Designing a minibinder against a class II cytochrome c

The target is cytochrome c, class II, from Ectothiorhodospiraceae.

Target sequence: MIKAIRNGCLVVAMGGSLVFPAMAADPEAIVDYRQGVMSSLGGNAAASAAIIMDGVDFRDNLEQHARILAEFTRDIPALFPEGSDVGDNDAREAVWSDRQTFEERAAETRDAAEAFYAVVREDGTDREIMAAFRDLGQSCRACHDDFRD

Starting binder sequence: MSLTEKAKDLIEKEDYSKLGDWIKEKKEEGLRKELEEVLKELAEYYQEKGDEEKADAVRIYWDLAQQ

Modelled complex:
Amino acid sequence: MIKAIRNGCLVVAMGGSLVFPAMAADPEAIVDYRQGVMSSLGGNAAASAAIIMDGVDFRDNLEQHARILAEFTRDIPALFPEGSDVGDNDAREAVWSDRQTFEERAAETRDAAEAFYAVVREDGTDREIMAAFRDLGQSCRACHDDFRD
Amino acid sequence: MSLTEKAKDLIEKEDYSKLGDWIKEKKEEGLRKELEEVLKELAEYYQEKGDEEKADAVRIYWDLAQQ
């Protein structure tokens, strides 16, 4: 539950939108959140690999794993706002100092995750699913190689 | 057994869960650069033989271990 800002802090813009001054999240909490998101993506990728490569009998779950991968890669740069290069943090300074390259790599991962989800959702062949999954993994590694310690 | 011989043995057996665990173990031992070179060469080897499935399996499990 978000604590309301007390008397005199609330500014209501004429024009139909209520805009609160956002309380800046503790930057270390932002780091914790994105590490949790990245851990969830890693877990979904590992579960997908077990189904695709080792034939683990949870095939009905593959679409759900692929959906989660697509949903949480759609806006990776939002997980790395300015001022969040703090604490126990594996992100390299280049995430912020070479922001355009970072955003390009994030977009490549988004697109690869959406392609993997599309192939799974559309009942692609095992080979097509494996190839899309390989491409997704490559995009994740490319970003990590440049932007994570 | 060399890194190449061990990796190839796991790939030929198609024991990809063990391949993934072994890659992670060797990375934690500080052998990341050696392992990357070995796995890149193995992926190329299988690609040149026309075994795209094994080539892609090597790439998938290397990438997965970077998570």

All structures and binding effects described here are computed predictions; none has been measured.

1. Is the binder change Arg32→Ser + Asp63→Glu expected to enhance or reduce affinity? Prediction: Reduce it greatly. Originally, Arg32 forms a salt bridge with target Asp145, and Asp63 forms one with target Arg141 while lying against target Gly137. Serine removes a charge, and glutamate may be too long, but the variant has no reliable pose to show this. The starting design remains the reference, the best so far, on which each round builds.

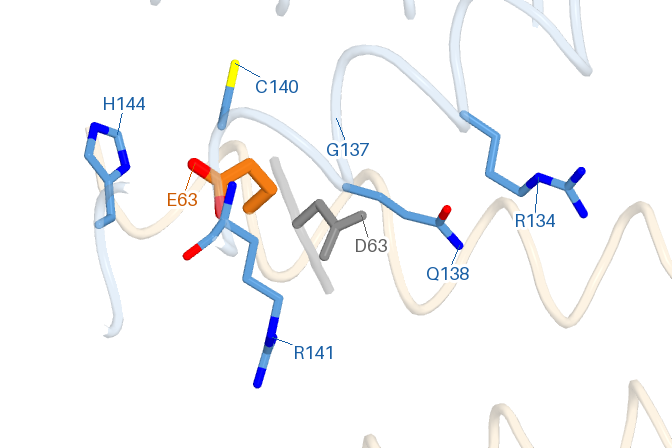
Asp63→Glu, with the old side chain gray, the new one orange, and target residues including Gly137 and Arg141 blue. In every panel, a dashed line is a polar contact in that particular model; the description keeps to bonds found in a majority of the models.

2. Is the Ser17→Lys + Asp56→Gln + Ala57→Tyr variant a stronger binder than the reference? Prediction: No, far weaker. In the reference, Ser17 makes a backbone hydrogen bond to target Asp54, and Asp56 pairs with target Arg127 and Arg134. The variant's placement is uncertain, but neutral glutamine cannot keep those salt bridges, and tyrosine may crowd target Met53 and Met130.

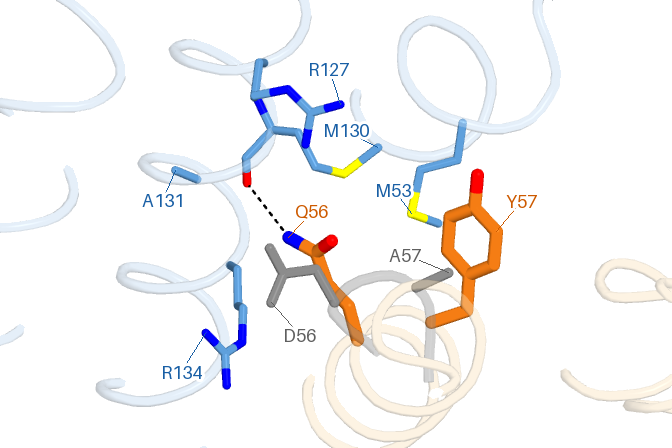
Asp56→Gln + Ala57→Tyr beside target Met53, Arg127, Met130 and Arg134.

3. Is the Glu14→His + Glu53→Gln + Ala57→Arg variant worse at binding than the reference? Prediction: Yes, much worse. Beforehand, Glu14 grazes target Asp54, Glu53 rests on target Met130, and Ala57 brushes target Met53 and Met130. No dependable pose emerges; a long, charged arginine may suit those nonpolar methionines poorly.

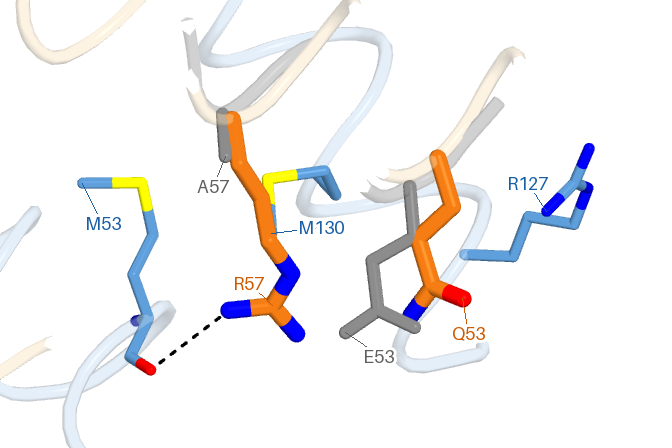
Glu53→Gln + Ala57→Arg near target Met53, Arg127 and Met130.

4. What is the verdict on Arg32→Tyr + Asp56→Glu + Gln67→Ser? Prediction: Detrimental. The replacements affect salt bridges to target Asp145, Arg127 and Arg134, and Gln67's contact with target Gly42. Glutamate keeps the charge at binder position 56 but changes its reach. Without a trustworthy pose, the cause stays open.

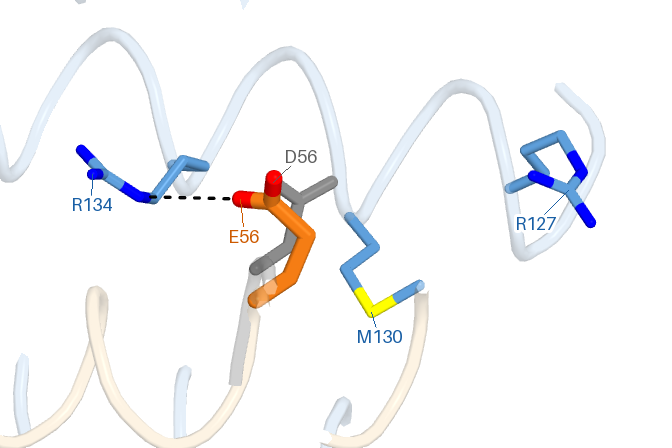
Asp56→Glu with target Arg127, Met130 and Arg134.

5. Does Asp56→Ser + Leu64→Phe make this a better binder? Prediction: No, a far worse one. Serine gives up the charge facing target Arg127 and Arg134, and phenylalanine may be too bulky where Leu64 meets target Ala45. Both are inferences, since the new arrangement is unresolved.

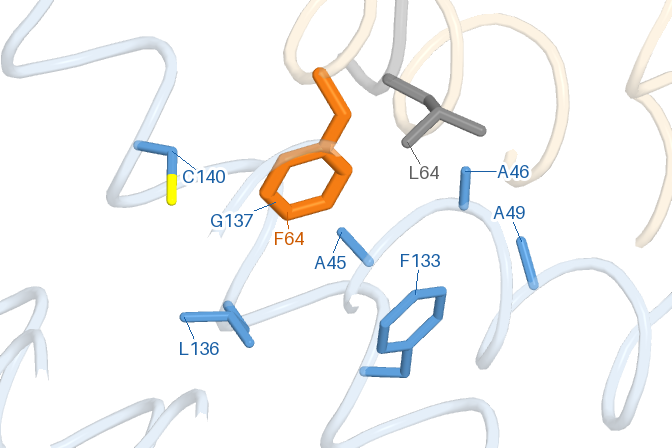
Leu64→Phe among target Ala45, Ala49 and Phe133.

6. If built, would Glu52→Phe + Tyr61→Asp + Gln67→Tyr beat the reference at binding? Prediction: Probably not; it would fall far short. Glu52 hardly reaches target Arg127, Tyr61 leans on target Met53, and Gln67 meets target Gly42. An aspartate beside methionine is plausibly unfavorable, though the variant cannot be placed reliably.

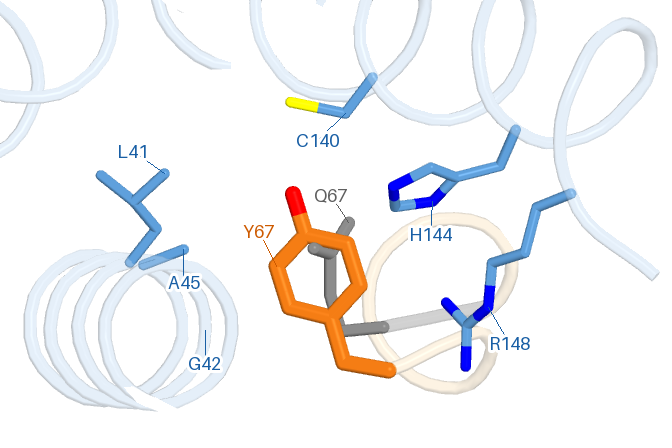
Gln67→Tyr near target Gly42, His144 and Arg148.

7. Is Glu52→Val + Ala57→Glu + Leu64→Ala expected to enhance or reduce affinity? Prediction: Reduce it sharply. The new contacts are unknown. Alanine may leave a gap where Leu64 touches target Ala45, while glutamate would bring charge toward target Met53 and Met130.

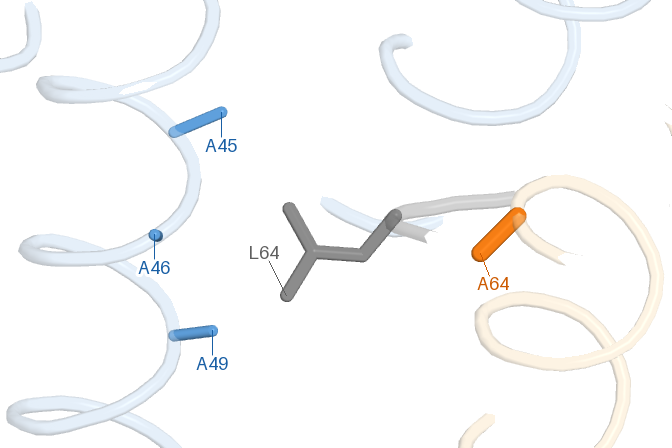
Leu64→Ala, overlaid on the reference pose, with target Ala45, Ala46 and Ala49.

8. Is the Arg59→Asn + Leu64→Met + Gln66→Lys variant a stronger binder than the reference? Prediction: No, much weaker. In the reference, Arg59 lies along target Arg134, and Gln66 touches target Arg141 and makes a backbone hydrogen bond to target Arg148. The latter two arginines might repel lysine, but there is no firm pose to check.

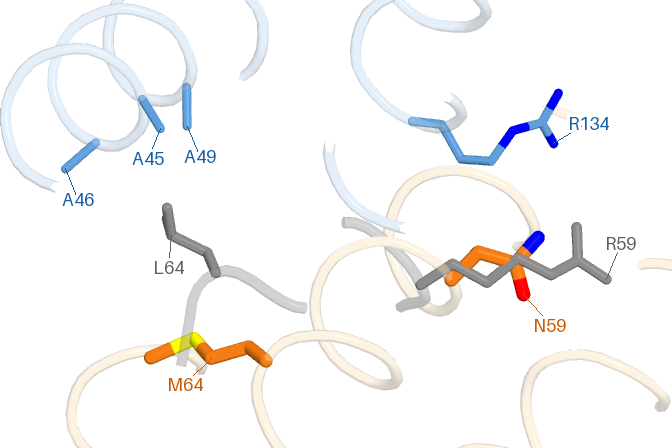
Arg59→Asn + Leu64→Met, overlaid on the reference pose, with target Ala45, Ala49 and Arg134.

9. Is the Glu52→Asn + Glu53→Gln + Ile60→Phe variant worse at binding than the reference? Prediction: Yes, far worse. Ile60 nestles among target Met130, Phe133 and Arg134, where a rigid ring may not fit. The binder also loses two negative charges near an arginine-rich surface, and its position becomes uncertain.

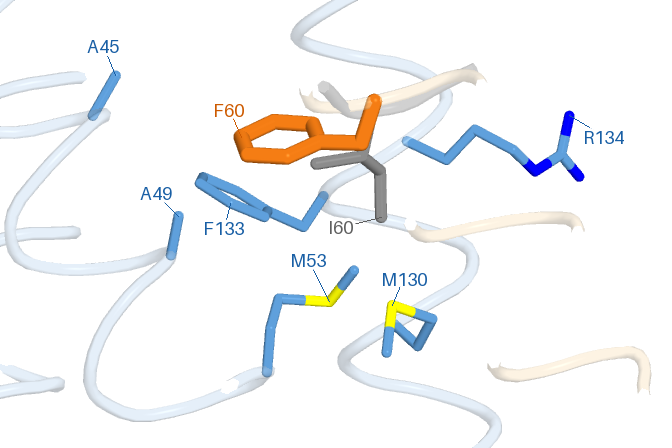
Ile60→Phe among target Met53, Met130, Phe133 and Arg134.

10. What is the verdict on Glu53→Gln + Asp63→Arg + Gln67→Met? Prediction: Strongly detrimental. The short partner of target Arg141 becomes long and positive, suggesting repulsion and crowding near target Gly137. No reliable pose supports this, and the other replacements may contribute.

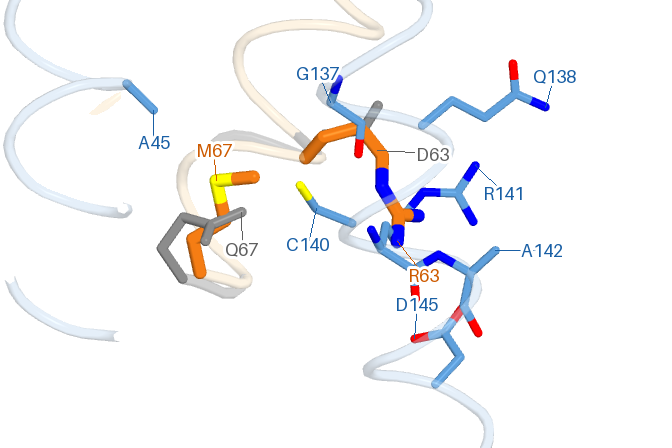
Asp63→Arg + Gln67→Met, overlaid on the reference pose, with target Ala45, Gly137 and Arg141.

11. Does Asp56→Trp + Asp63→Thr + Leu64→Glu make this a better binder? Prediction: No, a much worse one. Two aspartates that pair with target arginines disappear, and a charge replaces the leucine against target Ala45. Any of these could matter, as no clear pose results. The starting design is still the reference.

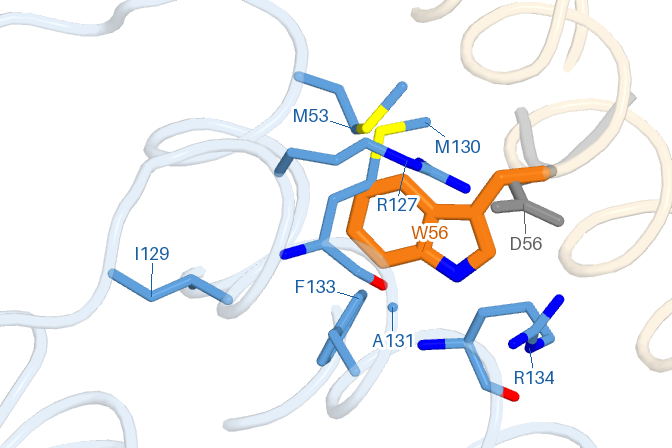
Asp56→Trp, overlaid on the reference pose, with target Arg127, Met130 and Arg134.

12. If built, would Ser17→His + Gln67→Leu beat the reference at binding? Prediction: Most likely, yes. His17, in the binder's second helix, keeps the backbone hydrogen bond to target Asp54, and binder Tyr16 gains one too. Terminal residue 67 trades its contact with target Gly42 for a backbone hydrogen bond to target Arg148. These backbone gains suggest better seating, though neither replacement is tested alone. This variant becomes the reference.

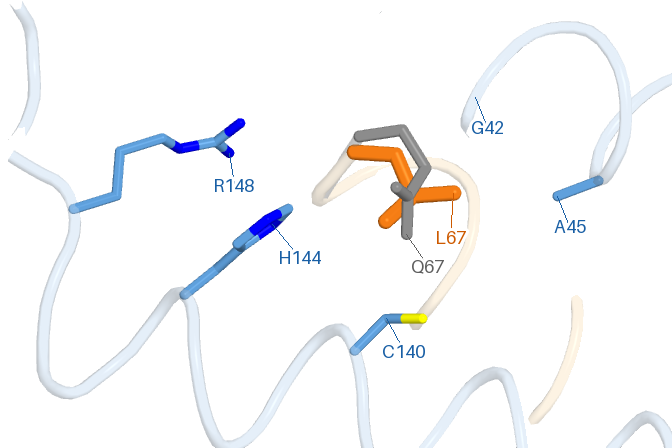
Gln67→Leu near target Gly42, His144 and Arg148.

13. Is Glu52→Tyr + Ala57→Gln + Tyr61→Met expected to enhance or reduce affinity? Prediction: Reduce it. Tyr52 finds no lasting partner, Gln57 presses against target Met53 and Met130, and Met61 still touches target Met53 but lacks tyrosine's hydrogen bond to target Asp54. Binder Ile60 gains target Met53, binder Glu53 leaves target Met130, and binder Leu64 shifts from target Ala45 to Phe133. Extra bulk at position 57 may be displacing the helix.

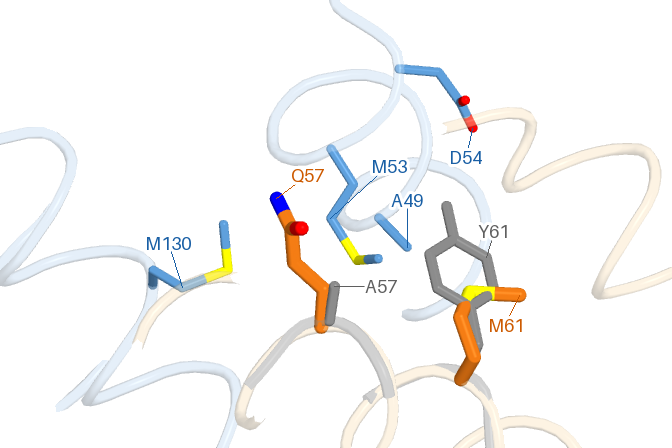
Ala57→Gln + Tyr61→Met beside target Met53, Asp54 and Met130.

14. Is the Tyr16→Met + Arg59→Glu + Leu67→Gln variant a stronger binder than the reference? Prediction: No, far weaker. Glu59 gains a salt bridge with target Arg141. However, binder position 16 leaves target Met53, positions 16 and 17 lose their backbone bonds to target Asp54, and Gln67 only skims target Arg148. These losses apparently outweigh the new charge pair.

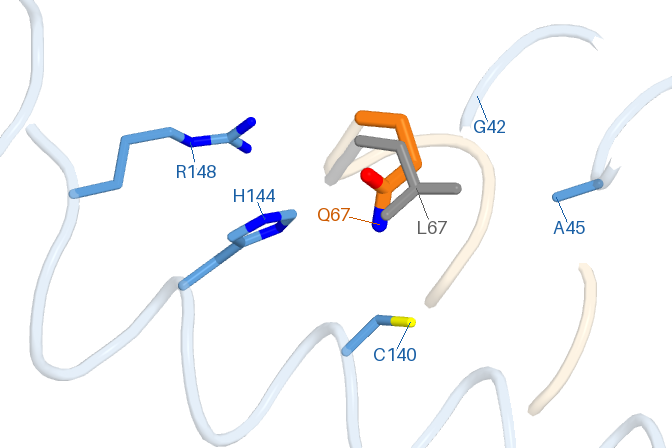
Leu67→Gln near target Gly42, His144 and Arg148.

15. Is the Glu53→Arg + Ile60→Tyr + Leu67→Arg variant worse at binding than the reference? Prediction: Yes, much worse. The pose is undetermined. Tyrosine may overfill Ile60's site at target Met130 and Phe133, and the added arginines could be repelled by the target's own, including Arg148.

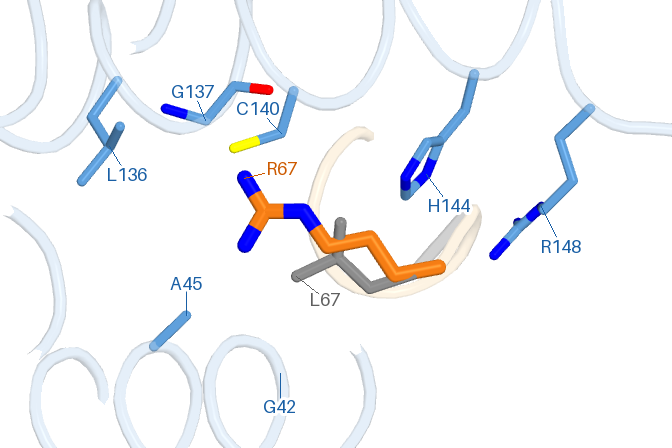
Leu67→Arg, overlaid on the reference pose, with target Gly42, His144 and Arg148.

16. What is the verdict on Arg59→Lys + Tyr61→Ala + Asp63→Ser? Prediction: Beneficial. Lys59 stays against target Arg134 without the close approach of like charges. Ala61 makes no stable contact, while binder Ile60 reaches target Met53. Ser63 still touches target Gly137 but gives up the bonds to target Gln138 and Arg141, and binder Tyr16 loses its bond to target Asp54. Reduced repulsion may help, but the contacts do not fully explain the gain. This variant becomes the reference.

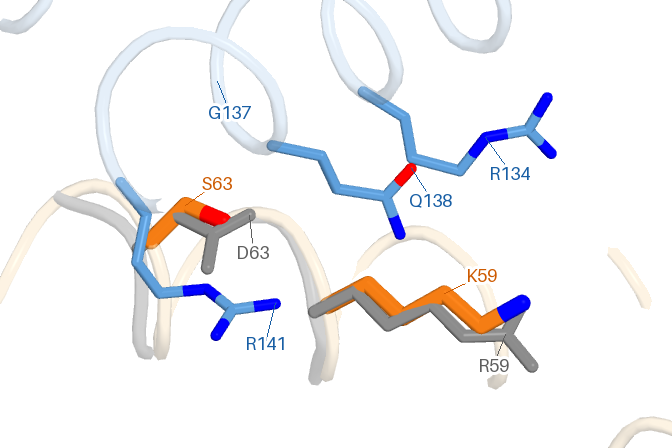
Arg59→Lys + Asp63→Ser with target Arg134, Gly137 and Arg141.

17. Does Arg32→Phe + Asp56→Ser make this a better binder? Prediction: No, a worse one. Phe32 loses the salt bridge to target Asp145 and finds no substitute. Ser56 still touches target Met130 and Arg134, but offers only a hydrogen bond to Arg134 in place of salt bridges to target Arg127 and Arg134. Lost charge pairing is the likely cost.

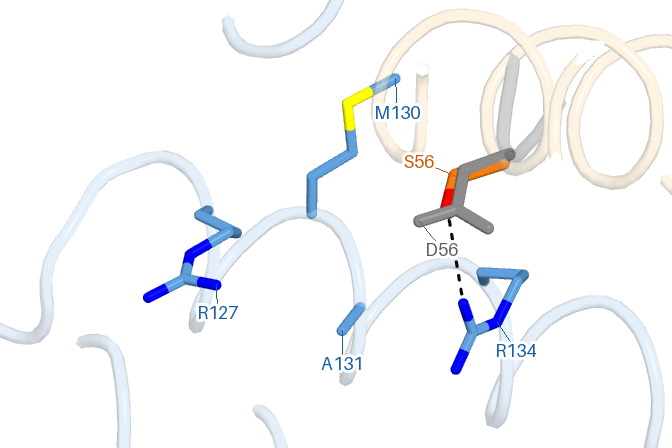
Asp56→Ser with target Arg127, Met130 and Arg134.

18. If built, would Lys59→Arg + Ser63→Asn + Gln66→Asn beat the reference at binding? Prediction: Most likely, yes. Asn63 hydrogen-bonds to target Arg141 and the backbone of target Arg134. Asn66 keeps glutamine's contacts and adds hydrogen bonds to target His144 and Asp145, while binder Leu64 meets target Ala49. Short amides, which both donate and accept hydrogen bonds, seem to suit this polar patch. The gains apparently outweigh Arg59's like charge near target Arg134, and binder Arg32 losing its salt bridge and approaching target Arg148. All three replacements are kept.

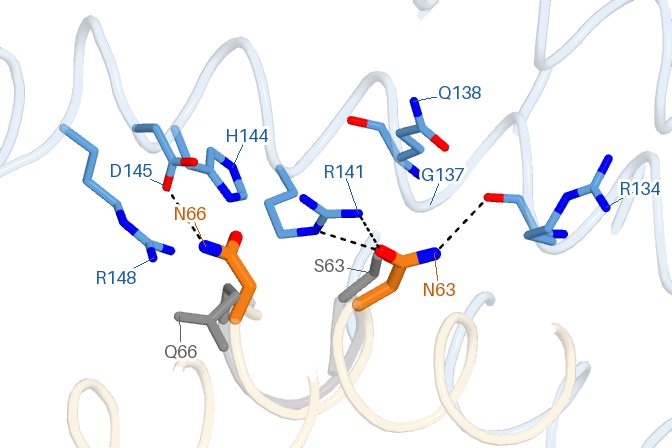
Ser63→Asn + Gln66→Asn with target Arg134, Arg141, His144 and Asp145.

The best design overall comes from round 18. It carries Ser17→His + Tyr61→Ala + Asp63→Asn + Gln66→Asn + Gln67→Leu, has a confidently modelled interface, and is predicted to bind far better than the start.

Final binder sequence: MSLTEKAKDLIEKEDYHKLGDWIKEKKEEGLRKELEEVLKELAEYYQEKGDEEKADAVRIAWNLANL

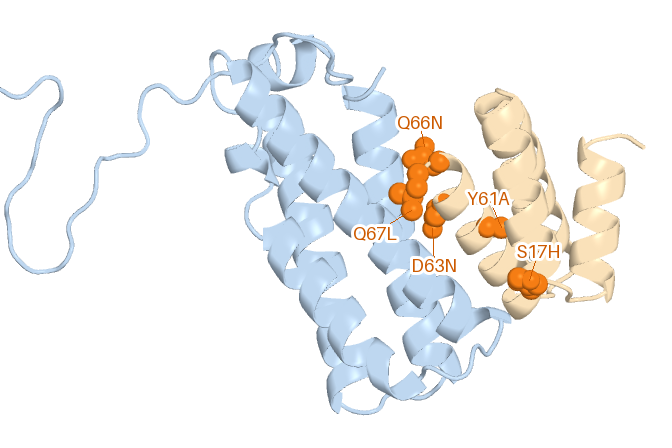
The final complex, with the target pale blue, the binder pale orange, and side chains that differ from the start as orange spheres.

The predictions favor an interface carried by the binder's fourth helix, though every preference is inferred from combined replacements. They favor aspartate at binder position 56, facing target Arg127 and Arg134, and aliphatic side chains at 60 and 64: isoleucine against target Met53, Met130 and Phe133, and leucine against target Ala49. Short polar side chains, especially asparagine, suit binder positions 63 and 66 near target Arg141, His144 and Asp145. At the edges, binder Tyr16 covers target Met53, while binder His17 and Leu67 make backbone hydrogen bonds to target Asp54 and Arg148, respectively. Binder Tyr61 and the salt bridges from positions 32 and 63 appear dispensable.

On the binder, the predictions argue against replacing Asp56, enlarging Ala57, putting aromatic rings at 60 or 64, shrinking or charging Leu64, using long side chains at 63, and adding positive charge at 63, 66 or 67.